Researcher: How does a small helical binder grip a surface rich in tryptophan, where bulky, greasy rings sit on both helices and loops? The target is a PadR family transcriptional regulator from the TACK group of archaea, and the binder is a 73-residue minibinder.

Target: MIPMPRSYHGHGALRGLVLWVLSQSPANGAEIISTIEKMWWGLWRPSPGAVYPLLSSMAEEGVISRGPDGRYELTERGRRELEESYWVPQRKPMSVDVAIEELDGYVRYLEEVRGSGSLAGRGKRIAEIAERLRRLSEDA

Starting binder: SSREEDERLLRRLERRFNAYYNLAKQFSRQEREAKRQGDTREARRARAQFDDAMLNAVAVWFQIMKVKARLAQ

Modeller: Every structure and binding effect here is computed, and none is measured. The binder's second helix supplies most of the starting interface: Phe50, Met54, Leu55, Val58, Trp61 and Phe62 cover a patch that includes the target's Leu17, Trp20, Trp40 and Trp44. From the first helix, Phe17 meets the target's Trp40, and Tyr21 its Trp41 and Leu43.

Researcher: Is R16E+N56Q predicted to make the binder stick better?

Modeller: No, predicted binding stays roughly where it was. Binder position 16 has no lasting contact with either charge. Asn56 rests against the target's His9, while the longer Gln56 finds no regular partner in a shifted pose. The starting design stays.

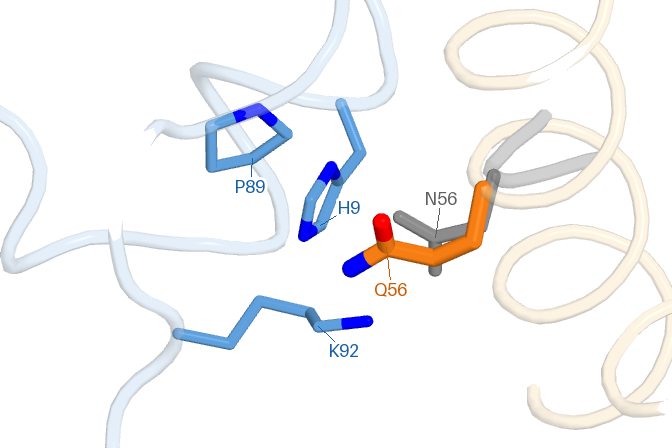
N56Q near the target's His9, Pro89 and Lys92, with the old binder laid onto the new pose, the old side chain gray, the new one orange and target residues blue. Here and below, any dashes link polar atoms that lie close in one sampled model; some don't hold up in repeat predictions, and the text doesn't count them.

Researcher: How does predicted affinity change with L55G?

Modeller: It rises. The binder's Leu55, in the second helix, lies against the target's His9 and Trp44, whereas Gly55 only grazes Tyr8 and Ala13. The pose shifts: the binder's Tyr21 gains a hydrogen bond to the backbone of target Trp40, and its Leu9 and Ala59 reach target Ile2 and Tyr8. Glycine usually destabilizes a helix, but losing the side chain may let this one seat better. This becomes the best design so far.

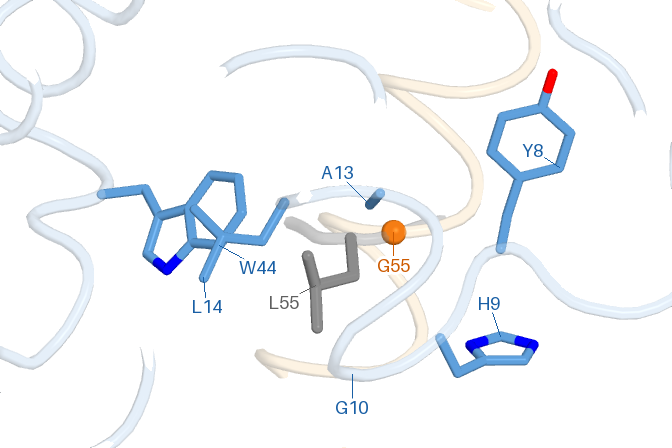
L55G with the target's Tyr8, His9, Ala13 and Trp44.

Researcher: Predicted gain, loss or no change from V58M?

Modeller: A large loss. The binder's Val58 nestles among the target's Ala13, Leu17, Trp40 and Trp44. Methionine yields no reliable pose, so I can only infer that its longer chain overfills the space.

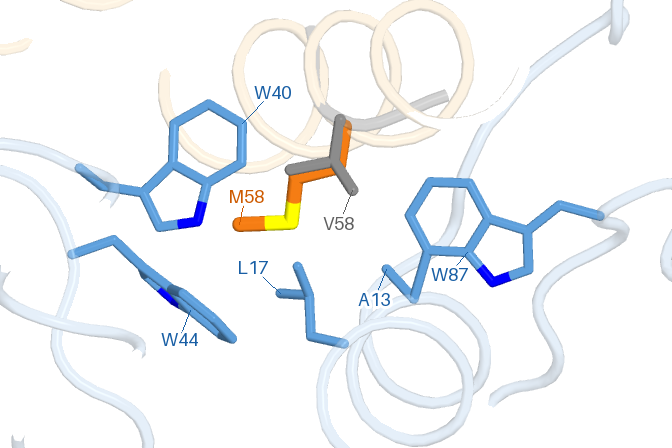
V58M among the target's Ala13, Leu17, Trp40 and Trp44.

Researcher: Is the computed effect of Y21N+F50W positive, negative or null?

Modeller: Strongly negative. The binder's Tyr21 covers the target's Trp40, Trp41 and Leu43; Asn21 offers a hydrogen bond to Trp40 but none of that packing. At binder position 50, tryptophan keeps phenylalanine's contact with target Trp44 but loses Leu43. Less nonpolar surface is probably buried, though either mutation could be responsible.

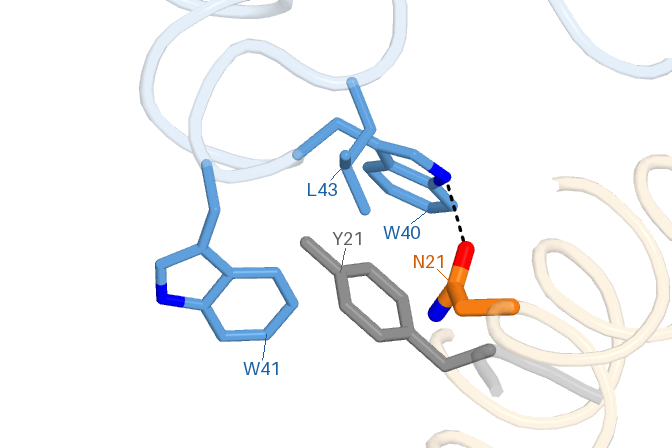
Y21N beside the target's Trp40, Trp41 and Leu43.

Researcher: What does R12F do to predicted binding?

Modeller: It weakens it sharply. The binder's Arg12, on the first helix, has no consistent target partner, and the phenylalanine candidate cannot be placed with confidence. The contacts do not explain this loss.

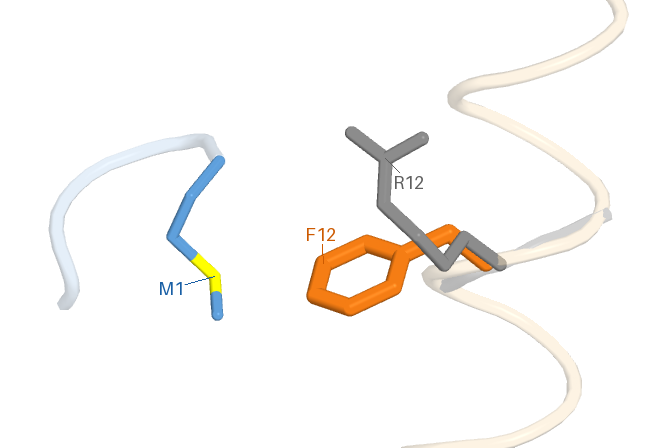
R12F near the target's Met1, with the variant laid onto the earlier design's pose.

Researcher: Is D52K+V58L predicted to bind more tightly than the best design so far?

Modeller: No, far less tightly. The binder's Asp52 touches and hydrogen-bonds to the target's His9, and Val58 fills its nonpolar hollow. With the charge reversed and the valine enlarged, no dependable pose emerges. Crowding would fit the methionine result at 58, but Lys52 could equally be the cause.

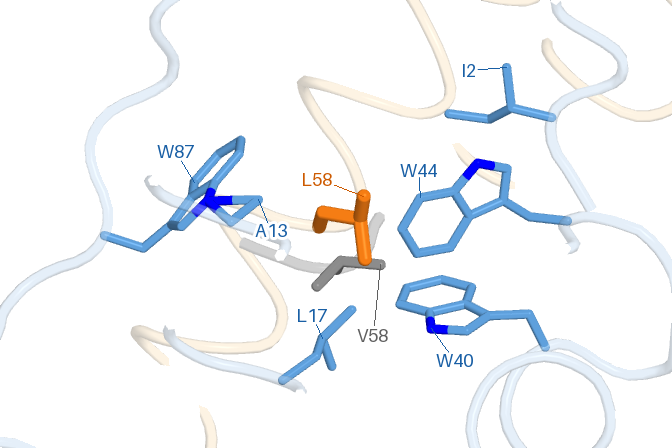
V58L among the target's Ala13, Leu17, Trp40 and Trp44.

Researcher: Should L9M help the binder hold on?

Modeller: No, modelled binding is about the same. Leucine and methionine at this early position in the binder's first helix both touch the target's Ile2, so one greasy chain seems to stand in for the other. Leu9 stays.

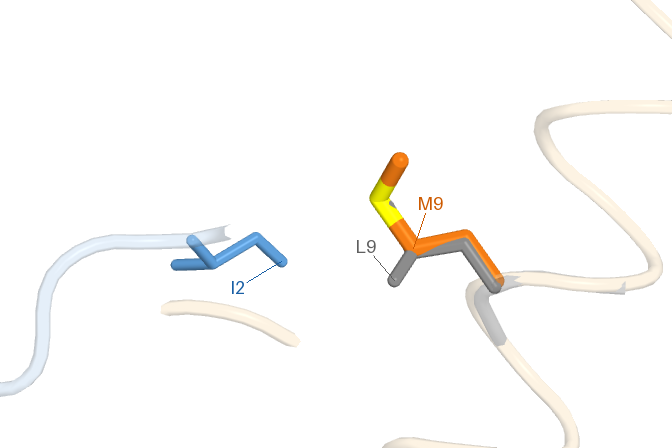
L9M beside the target's Ile2, with the old binder laid onto the new pose.

Researcher: What happens to predicted affinity with F17I?

Modeller: It falls steeply. The binder's Phe17 lies against the target's Trp40, and isoleucine leaves the pose uncertain. A shorter, branched chain presumably cannot replace a flat ring against the indole.

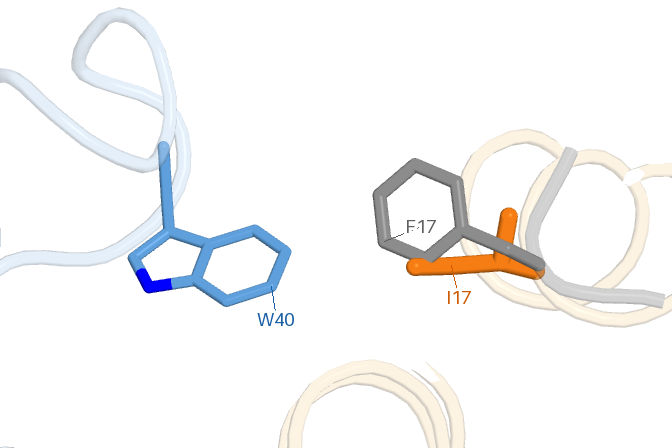
F17I beside the target's Trp40.

Researcher: Does R16E+G55L come out as a gain, a loss or no change?

Modeller: A large predicted loss. The binder's Arg16 brushes the target's N-terminus, which Glu16 does not. Leu55 returns to target Trp44 and the pose moves. Despite some new contacts, the binder loses Tyr21's hydrogen bond to target Trp40, along with Leu9's and Lys25's contacts with target Ile2 and Leu43. This largely undoes the changes seen with glycine, so I suspect the leucine, although Glu16 may contribute.

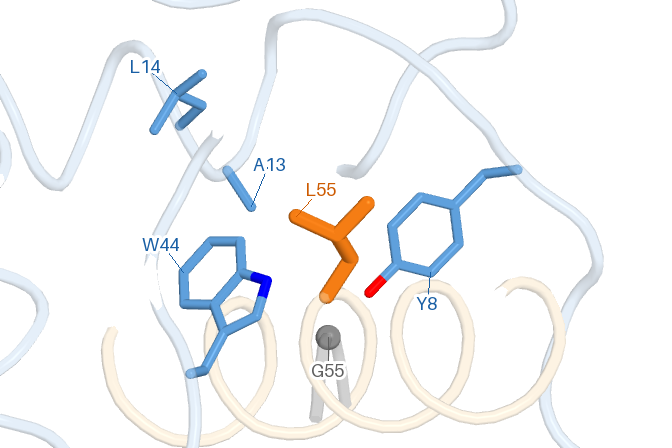
G55L with the target's Tyr8, Ala13, Leu14 and Trp44.

Researcher: Is F50Y positive, negative or null for predicted affinity?

Modeller: Very negative. The binder's Phe50 sits against the target's Leu43 and Trp44, and adding just a hydroxyl leaves no trustworthy pose. That spot may lack room for the group, or a partner for it.

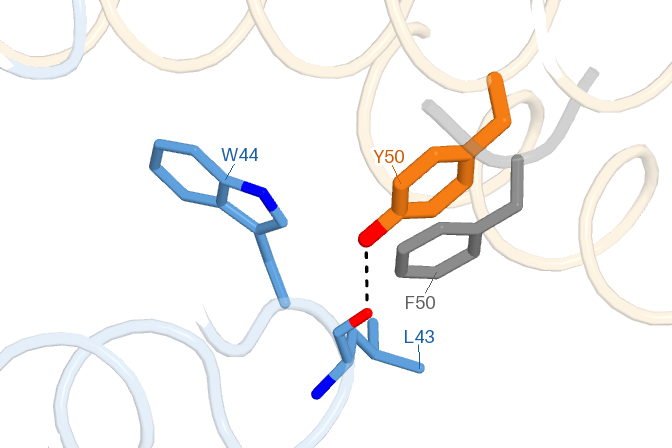
F50Y beside the target's Leu43 and Trp44.

Researcher: What is L9I expected to do to binding?

Modeller: Nothing notable; predicted binding holds steady. Isoleucine drops the contact that the binder's Leu9 makes with target Ile2, suggesting that it contributes little. Leu9 again stays.

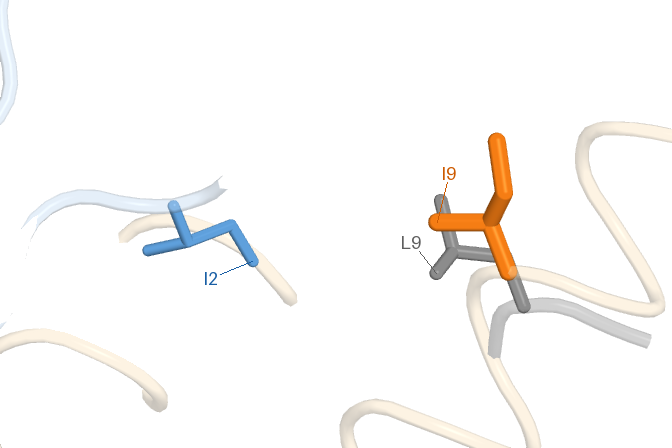
L9I near the target's Ile2.

Researcher: Does K25M bind more tightly in the predictions?

Modeller: No, much less tightly. The binder's Lys25, on the first helix, leans on the target's Leu43. Methionine looks suited to such packing, yet gives no credible pose, and the contacts do not say why.

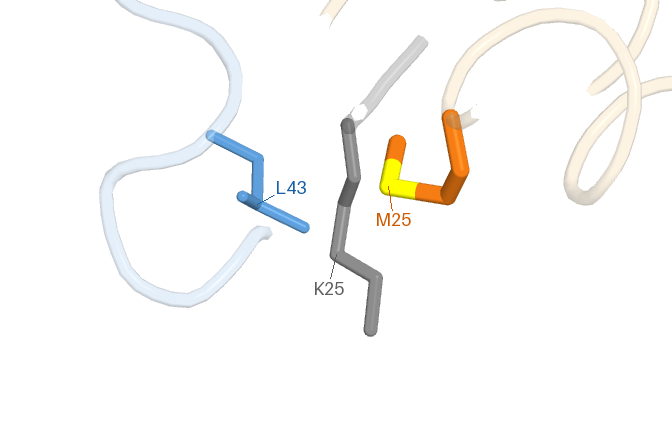
K25M beside the target's Leu43.

Researcher: Would F50L+Q63R make the binder stick better?

Modeller: Yes, it improves predicted binding. The binder's Leu50 keeps target Trp44 but lets go of Leu43. Its Gln63 skims target Pro5 and Tyr8, while Arg63 has no settled partner. Binder Arg47 and Asp51 gain hydrogen bonds to the target's Arg45 backbone and Trp44, and Phe62 reaches target Val88. A smaller residue at 50 may let those bonds form, but neither mutation is isolated. Both carry forward in the best design so far.

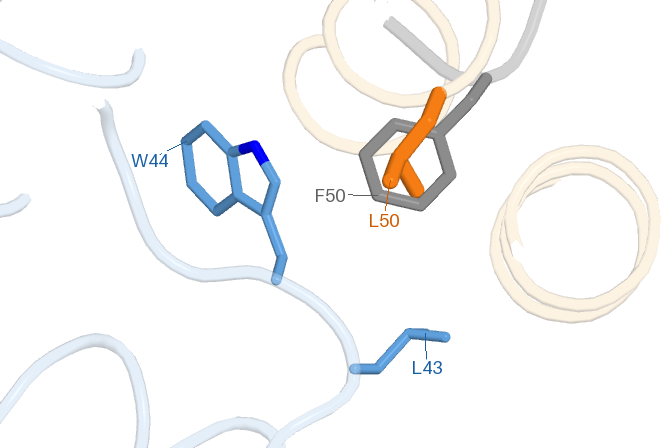
F50L beside the target's Leu43 and Trp44.

Researcher: Describe the change in predicted affinity from L23P+F62Y.

Modeller: It drops a long way. The binder's Leu23 makes no regular target contact, but proline there could disrupt the first helix. Phe62 spans the target's Gly16, Leu17, Trp20, Tyr86 and Val88; Tyr62 keeps only Gly16 and picks up Leu82. The pose shifts, and binder Tyr21 loses its backbone hydrogen bond. Either the proline or the added hydroxyl could be to blame.

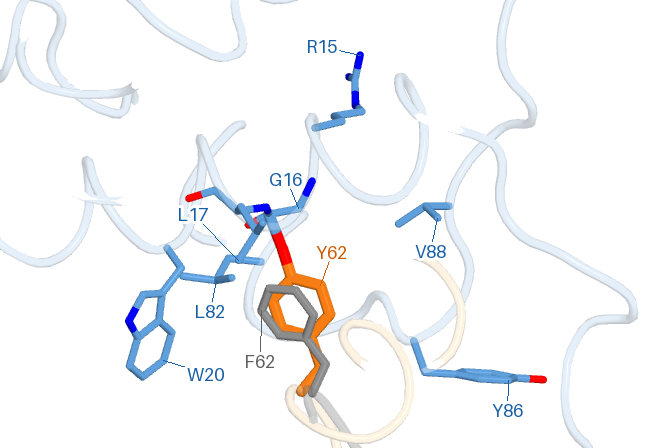
F62Y with the target's Gly16, Leu17, Trp20, Leu82, Tyr86 and Val88.

Researcher: Gain, loss or no change from N56W?

Modeller: A predicted gain. The binder's Asn56 hardly reaches target Met4, whereas Trp56 lies on Val88 and Pro89, a nonpolar stretch of loop that plausibly suits a broad ring. As the pose adjusts, binder Phe62 trades target Tyr86 and Val88 for Trp87, and Lys66 hydrogen-bonds to the backbone of target Ser85. This is now the best design so far.

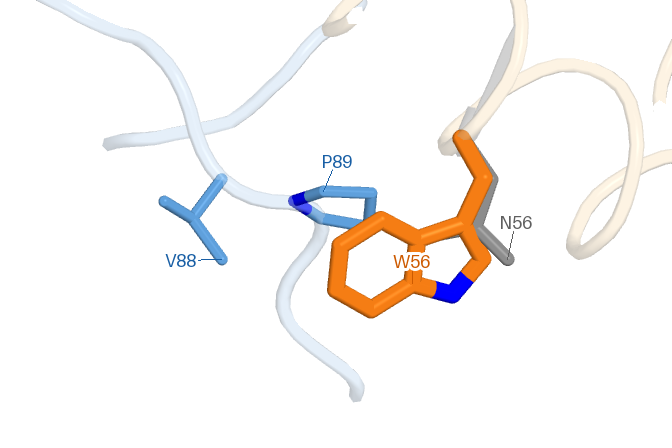
N56W by the target's Val88 and Pro89, with the old binder laid onto the new pose.

Researcher: Is the modelled effect of K25F positive, negative or null?

Modeller: Essentially null. The binder's Phe25 rests on target Leu43 as lysine does, while its Met65 loses target Trp20. The charge at 25 seems dispensable in this design, so it is no ready explanation for the methionine result. Lys25 stays.

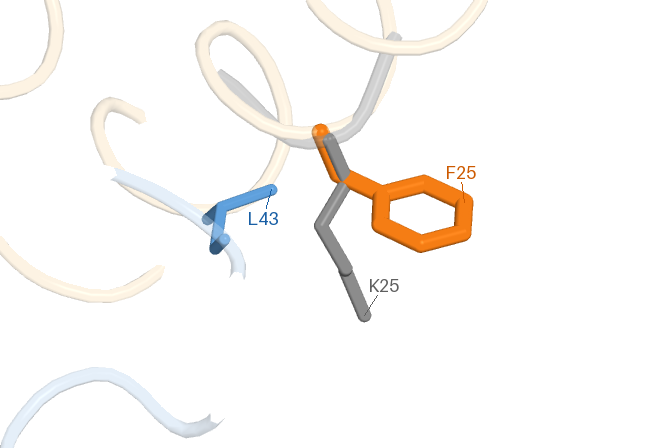
K25F beside the target's Leu43.

Researcher: Which design comes out best overall?

Modeller: The one carrying F50L+L55G+N56W+Q63R. It is predicted to bind far better than the start, with a confidently modelled interface.

Final binder: SSREEDERLLRRLERRFNAYYNLAKQFSRQEREAKRQGDTREARRARAQLDDAMGWAVAVWFRIMKVKARLAQ

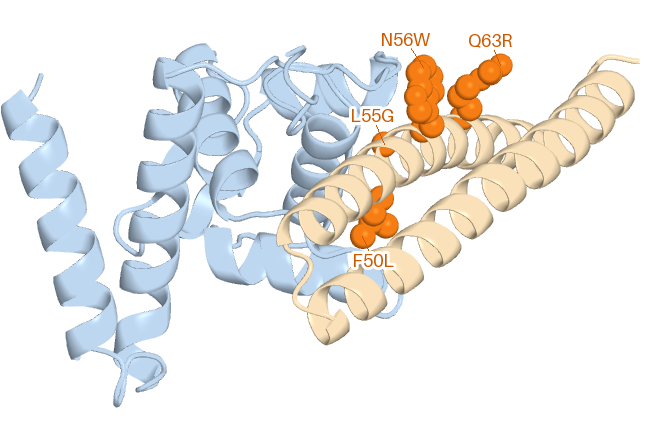
The whole final complex, with the target pale blue, the binder pale orange and side chains that differ from the start as orange spheres.

Researcher: What does this target want from a binder?

Modeller: The predictions favor a closely fitted nonpolar face. The binder's Phe17, Met54, Val58 and Trp61 surround target Trp40, while Phe62 covers target Gly16, Leu17, Trp20 and Trp87. On the binder, they favor aromatic rings at 17, 21 and 62, compact valine at 58, glycine over leucine at 55, and tryptophan at 56 against the target's Val88 and Pro89. Leucine suits 50, at least alongside Arg63.

Polar contacts border that face. Binder Tyr21, Arg47 and Lys66 hydrogen-bond to the target backbone, Asp51 bonds to target Trp44, and Asp52 forms a salt bridge with target Arg91.

The predictions argue against a longer chain at binder position 58, tyrosine at 50, isoleucine at 17 and, for unclear reasons, Phe12 and Met25. Asn21, Pro23, Trp50, Lys52 and Tyr62 are suspect too, though each appears only in a pair. Added bulk is favored where it can reach uncovered nonpolar surface, and is best avoided where the fit is already close.